# Side-chain swaps in an antibody Fv against poly [ADP-ribose] polymerase

The target was poly [ADP-ribose] polymerase isoform X10 from Acalyptratae, possibly a single domain of it.

Target (residues cited without a prefix): MDIELPYIAEYARTGRATCKGCKSSIPMDNLRIAVMVQSAFHDAKVPNWFHKTCFFKNQRPCSVGDIYNFGNLRFADQKELTDLKIYKEL

Starting Fv (heavy chain H: and light chain L:, each numbered sequentially): VH: EVKLVESGGGLVQPGGSLKLSCAASGITFSKYEMSWVRQTPEKRLEWVAYISSDGSKKYYPDTVKGRFTISRDNAKNSLYLQMSSLRSEDTAMYYCARVSSRYPWLFSMTVWGAGTTVTVSS VL: DIQMTQSPSSLSASLGGKVTITCKASQDIGSVLAWYQHKPGKGPRLLIQYAYILLPDIPSRFTGSGSGRDYSFSISNLEPEDIAIYYCLQAYGRMTFGGGTQLEIK

The two are predicted to dock like this:
């Protein structure tokens, strides 16, 4: 395994997934972002999914480069995420 | 060409012990996490043990914790399952499986053996 | 532990047809779910990982979908070689399998 990224972004495939932050459902086709956390039962990480807004309440990636699958997102979402002023300051 | 072969199954009385082996070939064994999974007579699959590639981490479900011990010998390309205090519910076909993931979230058991049968007194 | 409720427990279908098997998790498992095929005398074979990603040598007539707690697996254009028991597996928490679905071809 080369470089592991701390976050994954994708669109919800159903409206049945739940945000780990606010505990409300994530609507179908909405952008969701996962924090990748180490499993207690194997060496792979597992995703904890959040609404986009809920994710940024507690997470400060260095850039969109910390987010796996970023390049496959819709252009409008890529631009919005790239233009955010909430990334970790160096 | 990747091949996993289990052995060491047999008939054992309740309370007895048995050691299963899994011989690996066609892979760099020391790079892979391994698991044991069993299929009961009712055709249910149950995960029973996991071991990290260097052997430093081992995990078990509560049903076998304290009774089963997974181990590996990377120099011999071999995986083991030491079973003790065996019960009738441990009767099953036991499979070894190679764990691999292309990415951290794609955990899966990608290569399996054909299994070895353990029967705890019927 | 996370329970996986798989249904139906058995299926009978015609060659060339389509079948669908479901698994429901007792909690959200983040799409950390795989589908396995098991034939007598062999070890299980991985078909699908992460709910919908086919392994390279698996025909596209096998499909998976779902998220959250609800997942499904379908086989279209059924062939005689598809006679097997099918299982889902979640690995979000402590690994647990669904109860299995026996597929028969009539």
């Amino acid at each position: 395994m080369d470089i592991e990224l701390p976050y994954i972004a994708e669109y919800a495939r159903t409206g049945r997934a739940t945000c780990k932050g606010c505990k409300s459902s994530i609507p179908m086709d909405n952008l969701r972002i996962a924090v990748m956390v180490q499993s207690a039962f194997h060496d792979a990480k597992v995703p904890n999914w959040f609404h986009k807004t809920c994710f940024f309440k507690n997470q400060r990636p260095c850039s969109v480069g910390d987010i796996y699958n970023f390049g496959n997102l819709r252009f409008a979402d890529q631009k919005e995420l790239t233009d955010l002023k909430i990334y970790k300051e160096l | 060409e990747v091949k996993l072969v289990e052995s060491g199954g047999g008939l054992v009385q309740p309370g007895g012990s048995l050691k299963l082996s899994c011989a690996a070939s066609g892979i760099t064994f020391s790079k892979y996490e391994m698991s044991w999974v069993r299929q009961t007579p009712e055709k249910r699959l149950e995960w029973v043990a996991y071991i990290s590639s260097d052997g430093s981490k081992k995990y078990y479900p509560d049903t076998v914790k304290g009774r089963f011990t997974i181990s590996r010998d990377n120099a011999k390309n071999s995986l083991y399952l030491q079973m003790s205090s065996l019960r009738s519910e441990d009767t099953a076909m036991y499979y070894c499986a190679r764990v691999s993931s292309r990415y951290p979230w794609l955990f899966s058991m990608t290569v399996w053996g054909a299994g070895t049968t353990v029967t705890v007194s019927s | 532990d996370i329970q996986m409720t798989q249904s139906p427990s058995s299926l009978s279908a015609s060659l060339g047809g389509k079948v669908t098997i479901t698994c429901k998790a007792s909690q959200d498992i983040g799409s950390v779910l795989a589908w396995y095929q098991h034939k007598p005398g062999k070890g299980p074979r991985l078909l699908i990982q992460y709910a919908y990603i086919l392994l390279p040598d698996i025909p596209s007539r096998f499909t998976g979908s779902g998220s959250g707690r609800d997942y499904s697996f379908s086989i279209s254009n059924l062939e005689p070689e598809d006679i097997a028991i099918y299982y889902c597996l979640q690995a979000y928490g402590r690994m647990t399998f669904g109860g299995g679905t026996q597929l028969e071809i009539k």

Every structure and binding effect described here was predicted by computation, not measured.

## Design 1: H:p.Tyr50Arg

H:Tyr50, in CDR-H2, lay against the target's His42 and hydrogen-bonded to both the backbone and side chain of Asp43. The swap to arginine was predicted to weaken binding greatly.

No reliable pose emerged, and the starting Fv remained the working design. A positive charge might seem suited to Asp43, but arginine probably could not reproduce the fit of a rigid ring tipped with a hydroxyl.

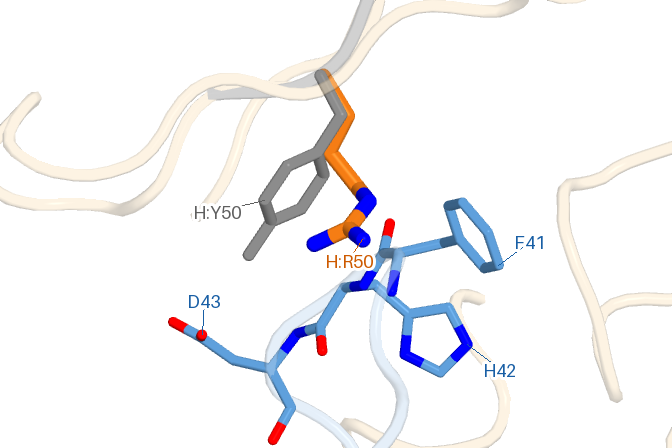
H:p.Tyr50Arg laid onto the earlier pose near Phe41, His42 and Asp43, with the old side chain gray, the new one orange and target residues blue. Only one of the repeated predictions is pictured each time, with dashes for its possible hydrogen bonds; the description keeps to bonds found in a majority of the models.

## Design 2: H:p.Tyr103Arg

H:Tyr103, in CDR-H3, only grazed Met1 and Tyr68. When arginine was modeled there, the complex was essentially unaffected.

The new side chain brushed Asp2 without forming a salt bridge, suggesting that neither residue contributed much at this margin. The swap was not kept.

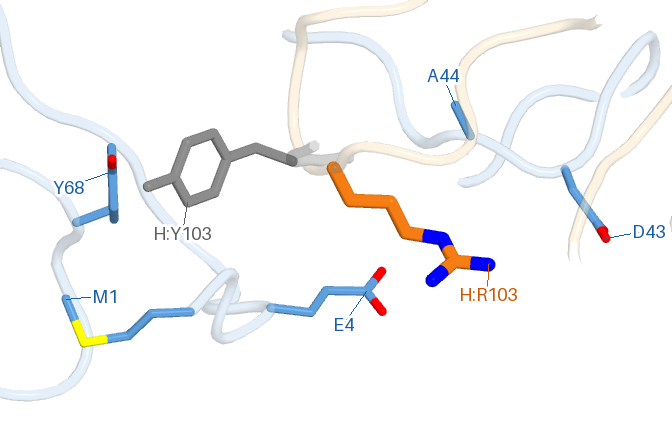
H:p.Tyr103Arg with the target's Met1, Glu4 and Tyr68.

## Design 3: H:p.Pro104Ser

The next CDR-H3 residue, H:Pro104, made glancing contact with Ala44 and Lys45. With serine in its place, the predicted association seemed to hold.

Serine rested against Lys45, and their backbones shared a hydrogen bond. That gain may have been offset by the loss of proline's rigidity. The working design kept proline.

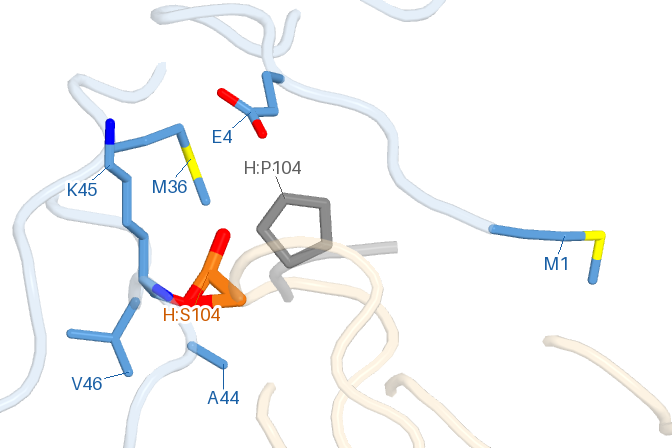
H:p.Pro104Ser with the target's Ala44, Lys45 and Val46.

## Design 4: L:p.Asp28Gln

L:Asp28, in CDR-L1, hydrogen-bonded to the backbone of Thr18. Taken on its own, the swap to glutamine appeared to disfavor modeled binding strongly.

The Fv could not be placed with confidence, and aspartate stayed. A short carboxylate is a good acceptor for a backbone amide, and the longer, neutral glutamine probably also lost attraction to nearby Arg16 and Lys20.

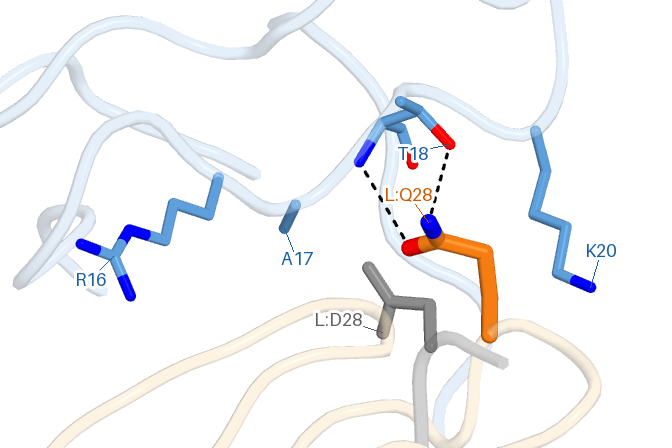
L:p.Asp28Gln with the target's Arg16, Thr18 and Lys20.

## Design 5: H:p.Tyr59Leu/H:p.Tyr103Pro/L:p.Asp28Trp/L:p.Arg94Ile

H:Tyr59 of CDR-H2 covered Ala40, Phe41 and His42, and L:Arg94 of CDR-L3 leaned on Phe41. H:Tyr103 was peripheral, while L:Asp28 held the Thr18 backbone. Here the four swaps lowered predicted binding sharply.

They gave no dependable pose and were dropped. Losing L:Asp28 may have been enough, given Design 4, but the effects could not be separated.

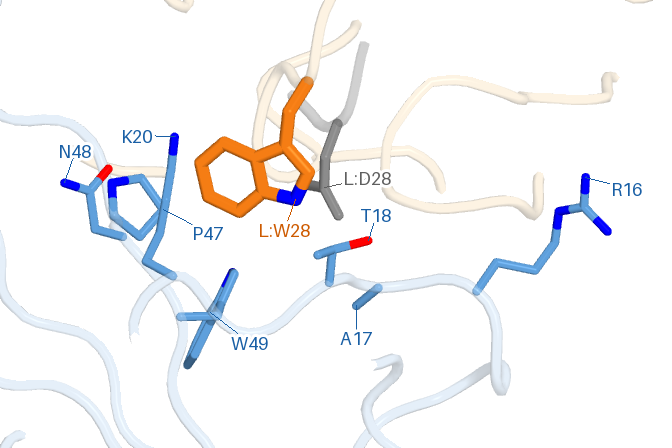
L:p.Asp28Trp with the target's Arg16, Thr18, Lys20 and Trp49.

## Design 6: H:p.Tyr103Gly/H:p.Pro104Thr/L:p.Tyr92Gln/L:p.Arg94Pro

The two CDR-H3 residues scarcely met the target. In CDR-L3, L:Tyr92 lay on Val46 and hydrogen-bonded to Asn48, while L:Arg94 touched Phe41. Put simply, these swaps were predicted to make the binder stick much less tightly.

The pose was uncertain, and none was retained. Removal of the L:Tyr92 ring was one plausible cause, and altered loop shapes were another.

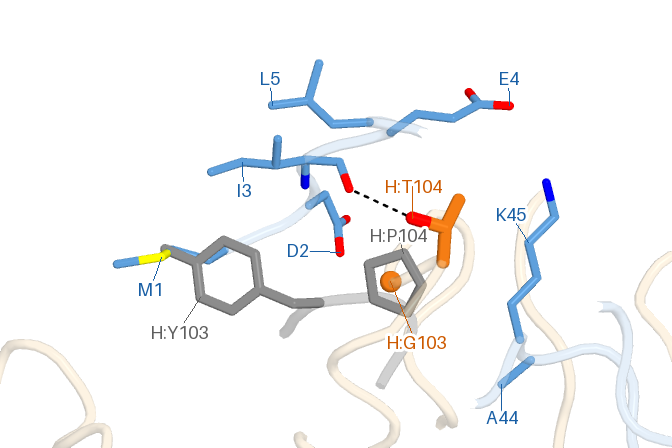
H:p.Tyr103Gly/H:p.Pro104Thr with the target's Asp2, Glu4, Ala44 and Lys45.

## Design 7: L:p.Ser31Asp

L:Ser31, in CDR-L1, just reached Arg32. The swap to aspartate improved predicted binding greatly.

The carboxylate formed salt bridges with Arg13 and Arg32, and elsewhere H:Tyr103 settled against Asp2. Pairing with the arginines apparently outweighed repulsion from nearby Glu10. This became the working design.

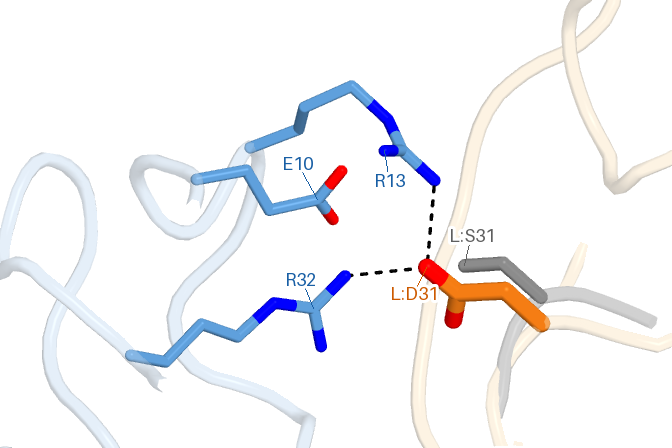
L:p.Ser31Asp with the target's Glu10, Arg13 and Arg32.

## Design 8: H:p.Glu33Tyr

H:Glu33, in CDR-H1, held its negative charge close to that of Asp43. When tyrosine was modeled there, the complex was destabilized.

Tyrosine touched Asp43 and hydrogen-bonded to it, and H:Lys57 also pressed against that residue. However, H:Tyr50 lost its bond to the Asp43 backbone, and H:Tyr59 left Ala40. The ring may have relieved a repulsion at the price of disturbing well-placed neighbors. Glutamate stayed.

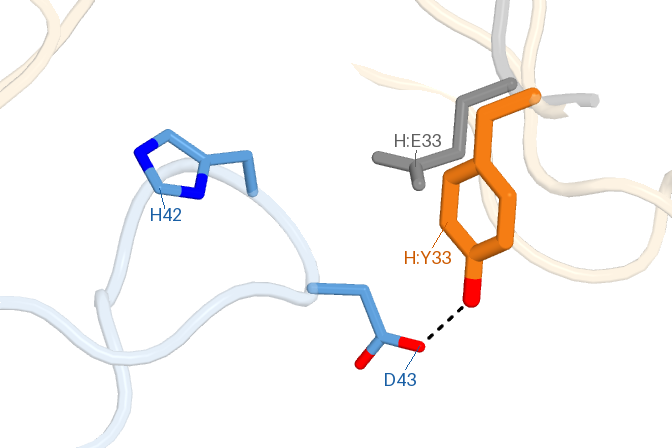
H:p.Glu33Tyr with the target's His42 and Asp43.

## Design 9: H:p.Ser53Lys/H:p.Val99Phe/H:p.Ser101Lys/L:p.Arg94Ala

H:Ser53 in CDR-H2 and H:Val99 in CDR-H3 had no persistent target contact. H:Ser101, also in CDR-H3, rested on Ala44, and L:Arg94 on Phe41. With all four swaps, the computed association seemed to improve.

H:Lys53 and H:Phe99 still lacked steady contacts, H:Lys101 skimmed Asp43, and L:Ala94 preserved the contact with Phe41. H:Tyr50 gained packing and a hydrogen bond with Asp43 relative to Design 7. The lysines may have complemented this acidic region, but no single swap could be credited. All four entered the working design.

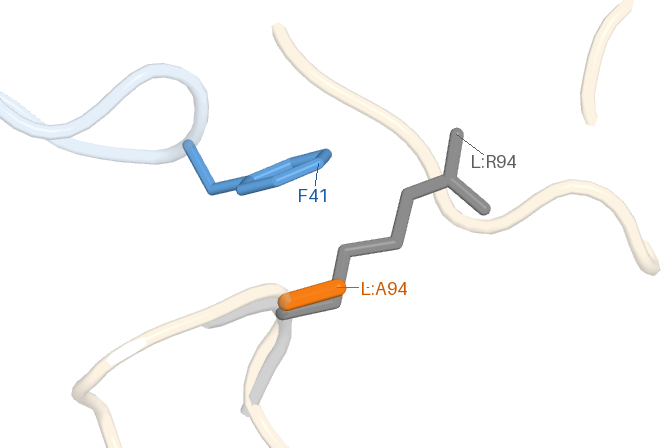
L:p.Arg94Ala with the target's Phe41.

## Design 10: L:p.Ala94Pro

L:Ala94 sat against Phe41. Taken on its own, proline appeared to disfavor binding in the prediction.

It still touched Phe41, but L:Asp28, in another loop, lost a hydrogen bond to Thr18. Proline's constrained backbone may have shifted the seating of the light chain. Alanine was retained.

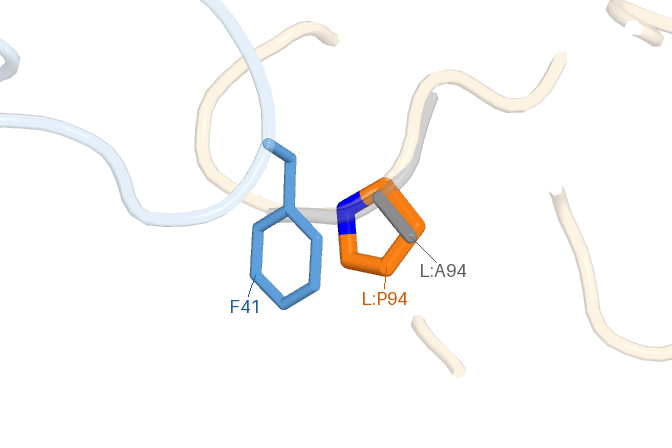
L:p.Ala94Pro with the target's Phe41.

## Design 11: H:p.Glu33Met/L:p.Asp31Thr/L:p.Tyr50Phe/L:p.Tyr92Trp

In the working design, H:Glu33 lay near Asp43, L:Asp31 paired with Arg32, and L:Tyr50 of CDR-L2 rested on Pro47. L:Tyr92 contacted Val46 and hydrogen-bonded to Lys20 and Asn48. Here the swaps lowered computed binding steeply.

No trustworthy pose was found, and the set was discarded. It removed both the charge facing Arg32 and the L:Tyr92 hydroxyl, either of which could have mattered.

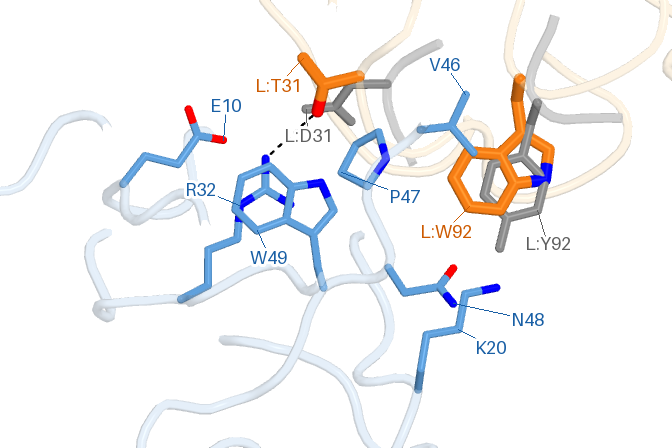
L:p.Asp31Thr/L:p.Tyr92Trp with the target's Lys20, Arg32, Val46 and Asn48.

## Design 12: L:p.Ala91Leu

L:Ala91, in CDR-L3, hydrogen-bonded through its backbone to His42. Put simply, leucine was expected to leave the binder sticking about as tightly as before.

The bond persisted and leucine added no contact. The larger side chain was probably tolerated because the main chain did the work. The swap was not adopted.

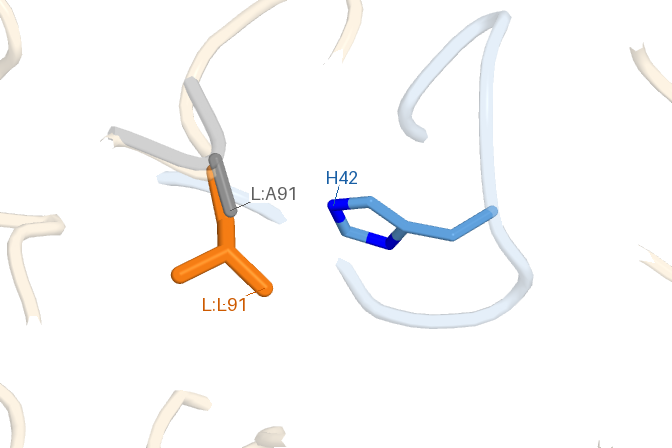
L:p.Ala91Leu with the target's His42.

## Design 13: L:p.Gly30Glu

L:Gly30, in CDR-L1, made a backbone hydrogen bond to Trp49. The swap to glutamate weakened predicted binding.

Glutamate kept that bond, added another to the Trp49 backbone, formed a salt bridge with Lys20, and lay against Lys20, Pro47 and Trp49. Yet L:Asp28 lost its hold on the Thr18 backbone. The new contacts may have been worth less than that bond and the loop shape glycine allowed. Glycine stayed.

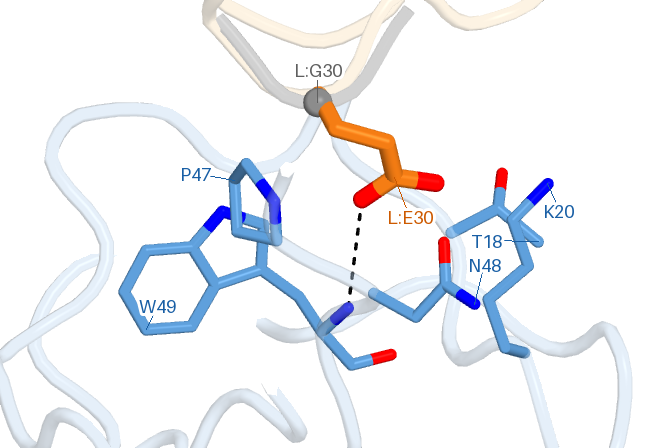
L:p.Gly30Glu with the target's Thr18, Lys20, Pro47 and Trp49.

## Design 14: L:p.Asp31Glu/L:p.Val32Ser/L:p.Tyr50Trp/L:p.Tyr92Phe

L:Asp31 paired with Arg32, its CDR-L1 neighbor L:Val32 covered Val46 and Pro47, and L:Tyr50 met Pro47. L:Tyr92 engaged Lys20, Val46 and Asn48. When the four swaps were modeled, the complex was severely destabilized.

Glutamate preserved the salt bridge and tryptophan the Pro47 contact. Serine, however, hardly reached Val46 and Pro47, and phenylalanine kept Val46 but lost both hydrogen bonds. These losses probably explained the result, in unknown proportions. The working design was unchanged.

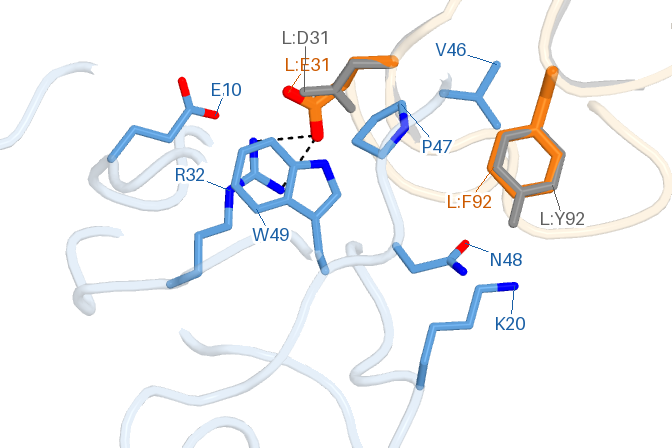
L:p.Asp31Glu/L:p.Tyr92Phe with the target's Lys20, Arg32, Val46 and Asn48.

## Design 15: H:p.Pro104Thr/L:p.Asp31Ser/L:p.Ala91Pro/L:p.Ala94Pro

H:Pro104 by now rested on Glu4. L:Asp31 paired with Arg32, L:Ala91 bonded to His42, and L:Ala94 touched Phe41. With these swaps, the predicted association seemed to deteriorate greatly.

The pose was unresolved, and the set was dropped. It reversed the favorable swap of Design 7 and repeated the unfavorable one of Design 10, so both probably contributed.

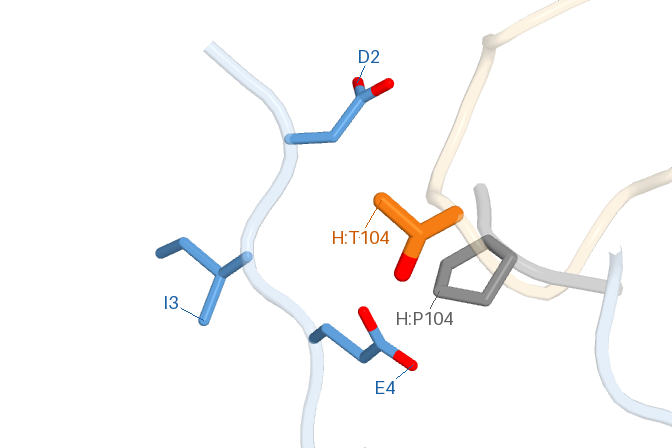
H:p.Pro104Thr with the target's Asp2, Ile3 and Glu4.

## Design 16: H:p.Glu33Tyr

H:Glu33 still faced Asp43, now in an Fv carrying the swaps of Design 9. Taken on its own, tyrosine again appeared to disfavor computed binding.

It touched and hydrogen-bonded to Asp43 as before, while H:Tyr50 this time lost its bond to the Asp43 side chain. The recurrence suggested that the two tyrosines competed for one partner. Glutamate was kept.

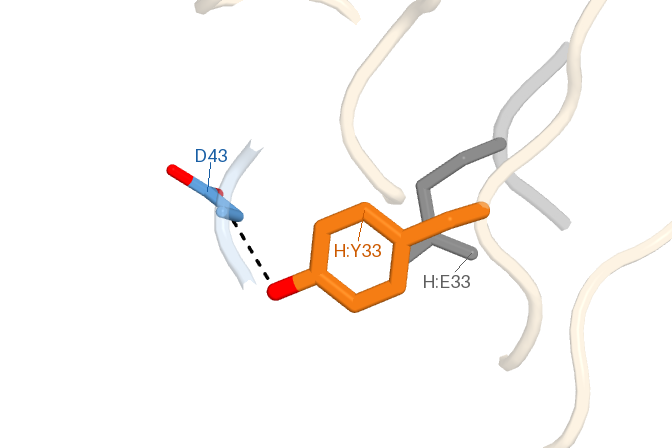
H:p.Glu33Tyr with the target's Asp43.

## Design 17: H:p.Lys101Ser/H:p.Pro104Thr/L:p.Gly30Asp/L:p.Ala94Arg

H:Lys101 lightly touched Asp43, H:Pro104 met Glu4, L:Gly30 bonded to Trp49, and L:Ala94 lay on Phe41. Here the swaps lowered modeled binding by a large margin.

No credible pose resulted, and none was kept. The set undid half of Design 9 and, like Design 13, replaced L:Gly30 with an acid. Either change might have contributed.

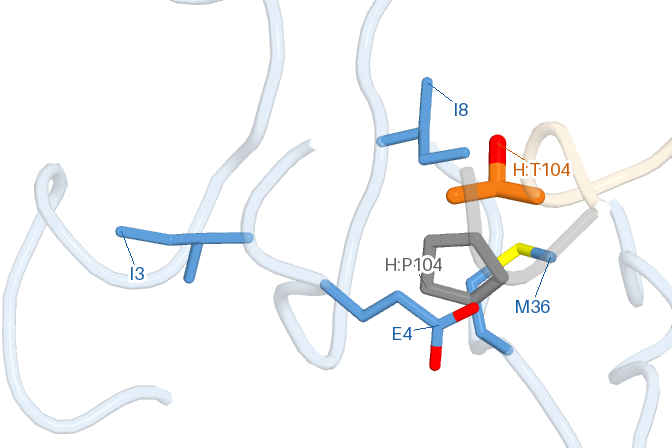
H:p.Pro104Thr with the target's Ile3, Glu4, Ile8 and Met36.

## The final design

Design 9 was the best overall, differing from the start by H:p.Ser53Lys/H:p.Val99Phe/H:p.Ser101Lys/L:p.Ser31Asp/L:p.Arg94Ala. It was predicted to bind far better than the starting Fv, with a confidently modeled interface.

Final sequence: VH: EVKLVESGGGLVQPGGSLKLSCAASGITFSKYEMSWVRQTPEKRLEWVAYISKDGSKKYYPDTVKGRFTISRDNAKNSLYLQMSSLRSEDTAMYYCARFSKRYPWLFSMTVWGAGTTVTVSS VL: DIQMTQSPSSLSASLGGKVTITCKASQDIGDVLAWYQHKPGKGPRLLIQYAYILLPDIPSRFTGSGSGRDYSFSISNLEPEDIAIYYCLQAYGAMTFGGGTQLEIK

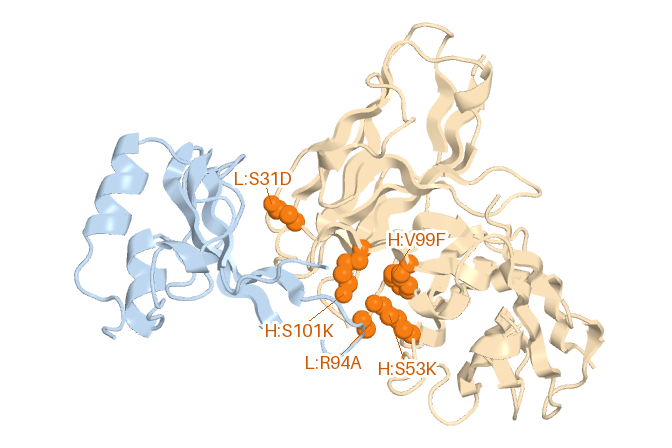
The whole final complex, with the target pale blue, the binder pale orange and side chains that differ from the start as orange spheres.

## What this target wants from a binder

On the light chain, the predictions favored short acidic side chains: L:Asp31 opposite Arg32, and L:Asp28 at Thr18. They preferred glycine to glutamate at L:30, and alanine to proline at L:94. Combined swaps suggested, less firmly, keeping a nonpolar L:Val32 over Val46 and Pro47, and the L:Tyr92 hydroxyl for Lys20 and Asn48.

On the heavy chain, they favored an undisturbed H:Tyr50 at His42 and Asp43, with no competing tyrosine at H:33. The aromatic H:Tyr59 and H:Phe107 flanked the same target loop, and H:Trp105 covered Ile8, Met36 and Tyr68. Salt bridges joined H:Lys57 to Asp43 and the light chain's L:Asp70 to Arg16. None of these five was swapped alone, so their importance was inferred mainly from the modeled contacts.

Extra contacts did not ensure better predicted binding. The predictions went against swaps that cost H:Tyr50 or L:Asp28 a hydrogen bond, even when the new residue removed a like-charge pair or added a salt bridge.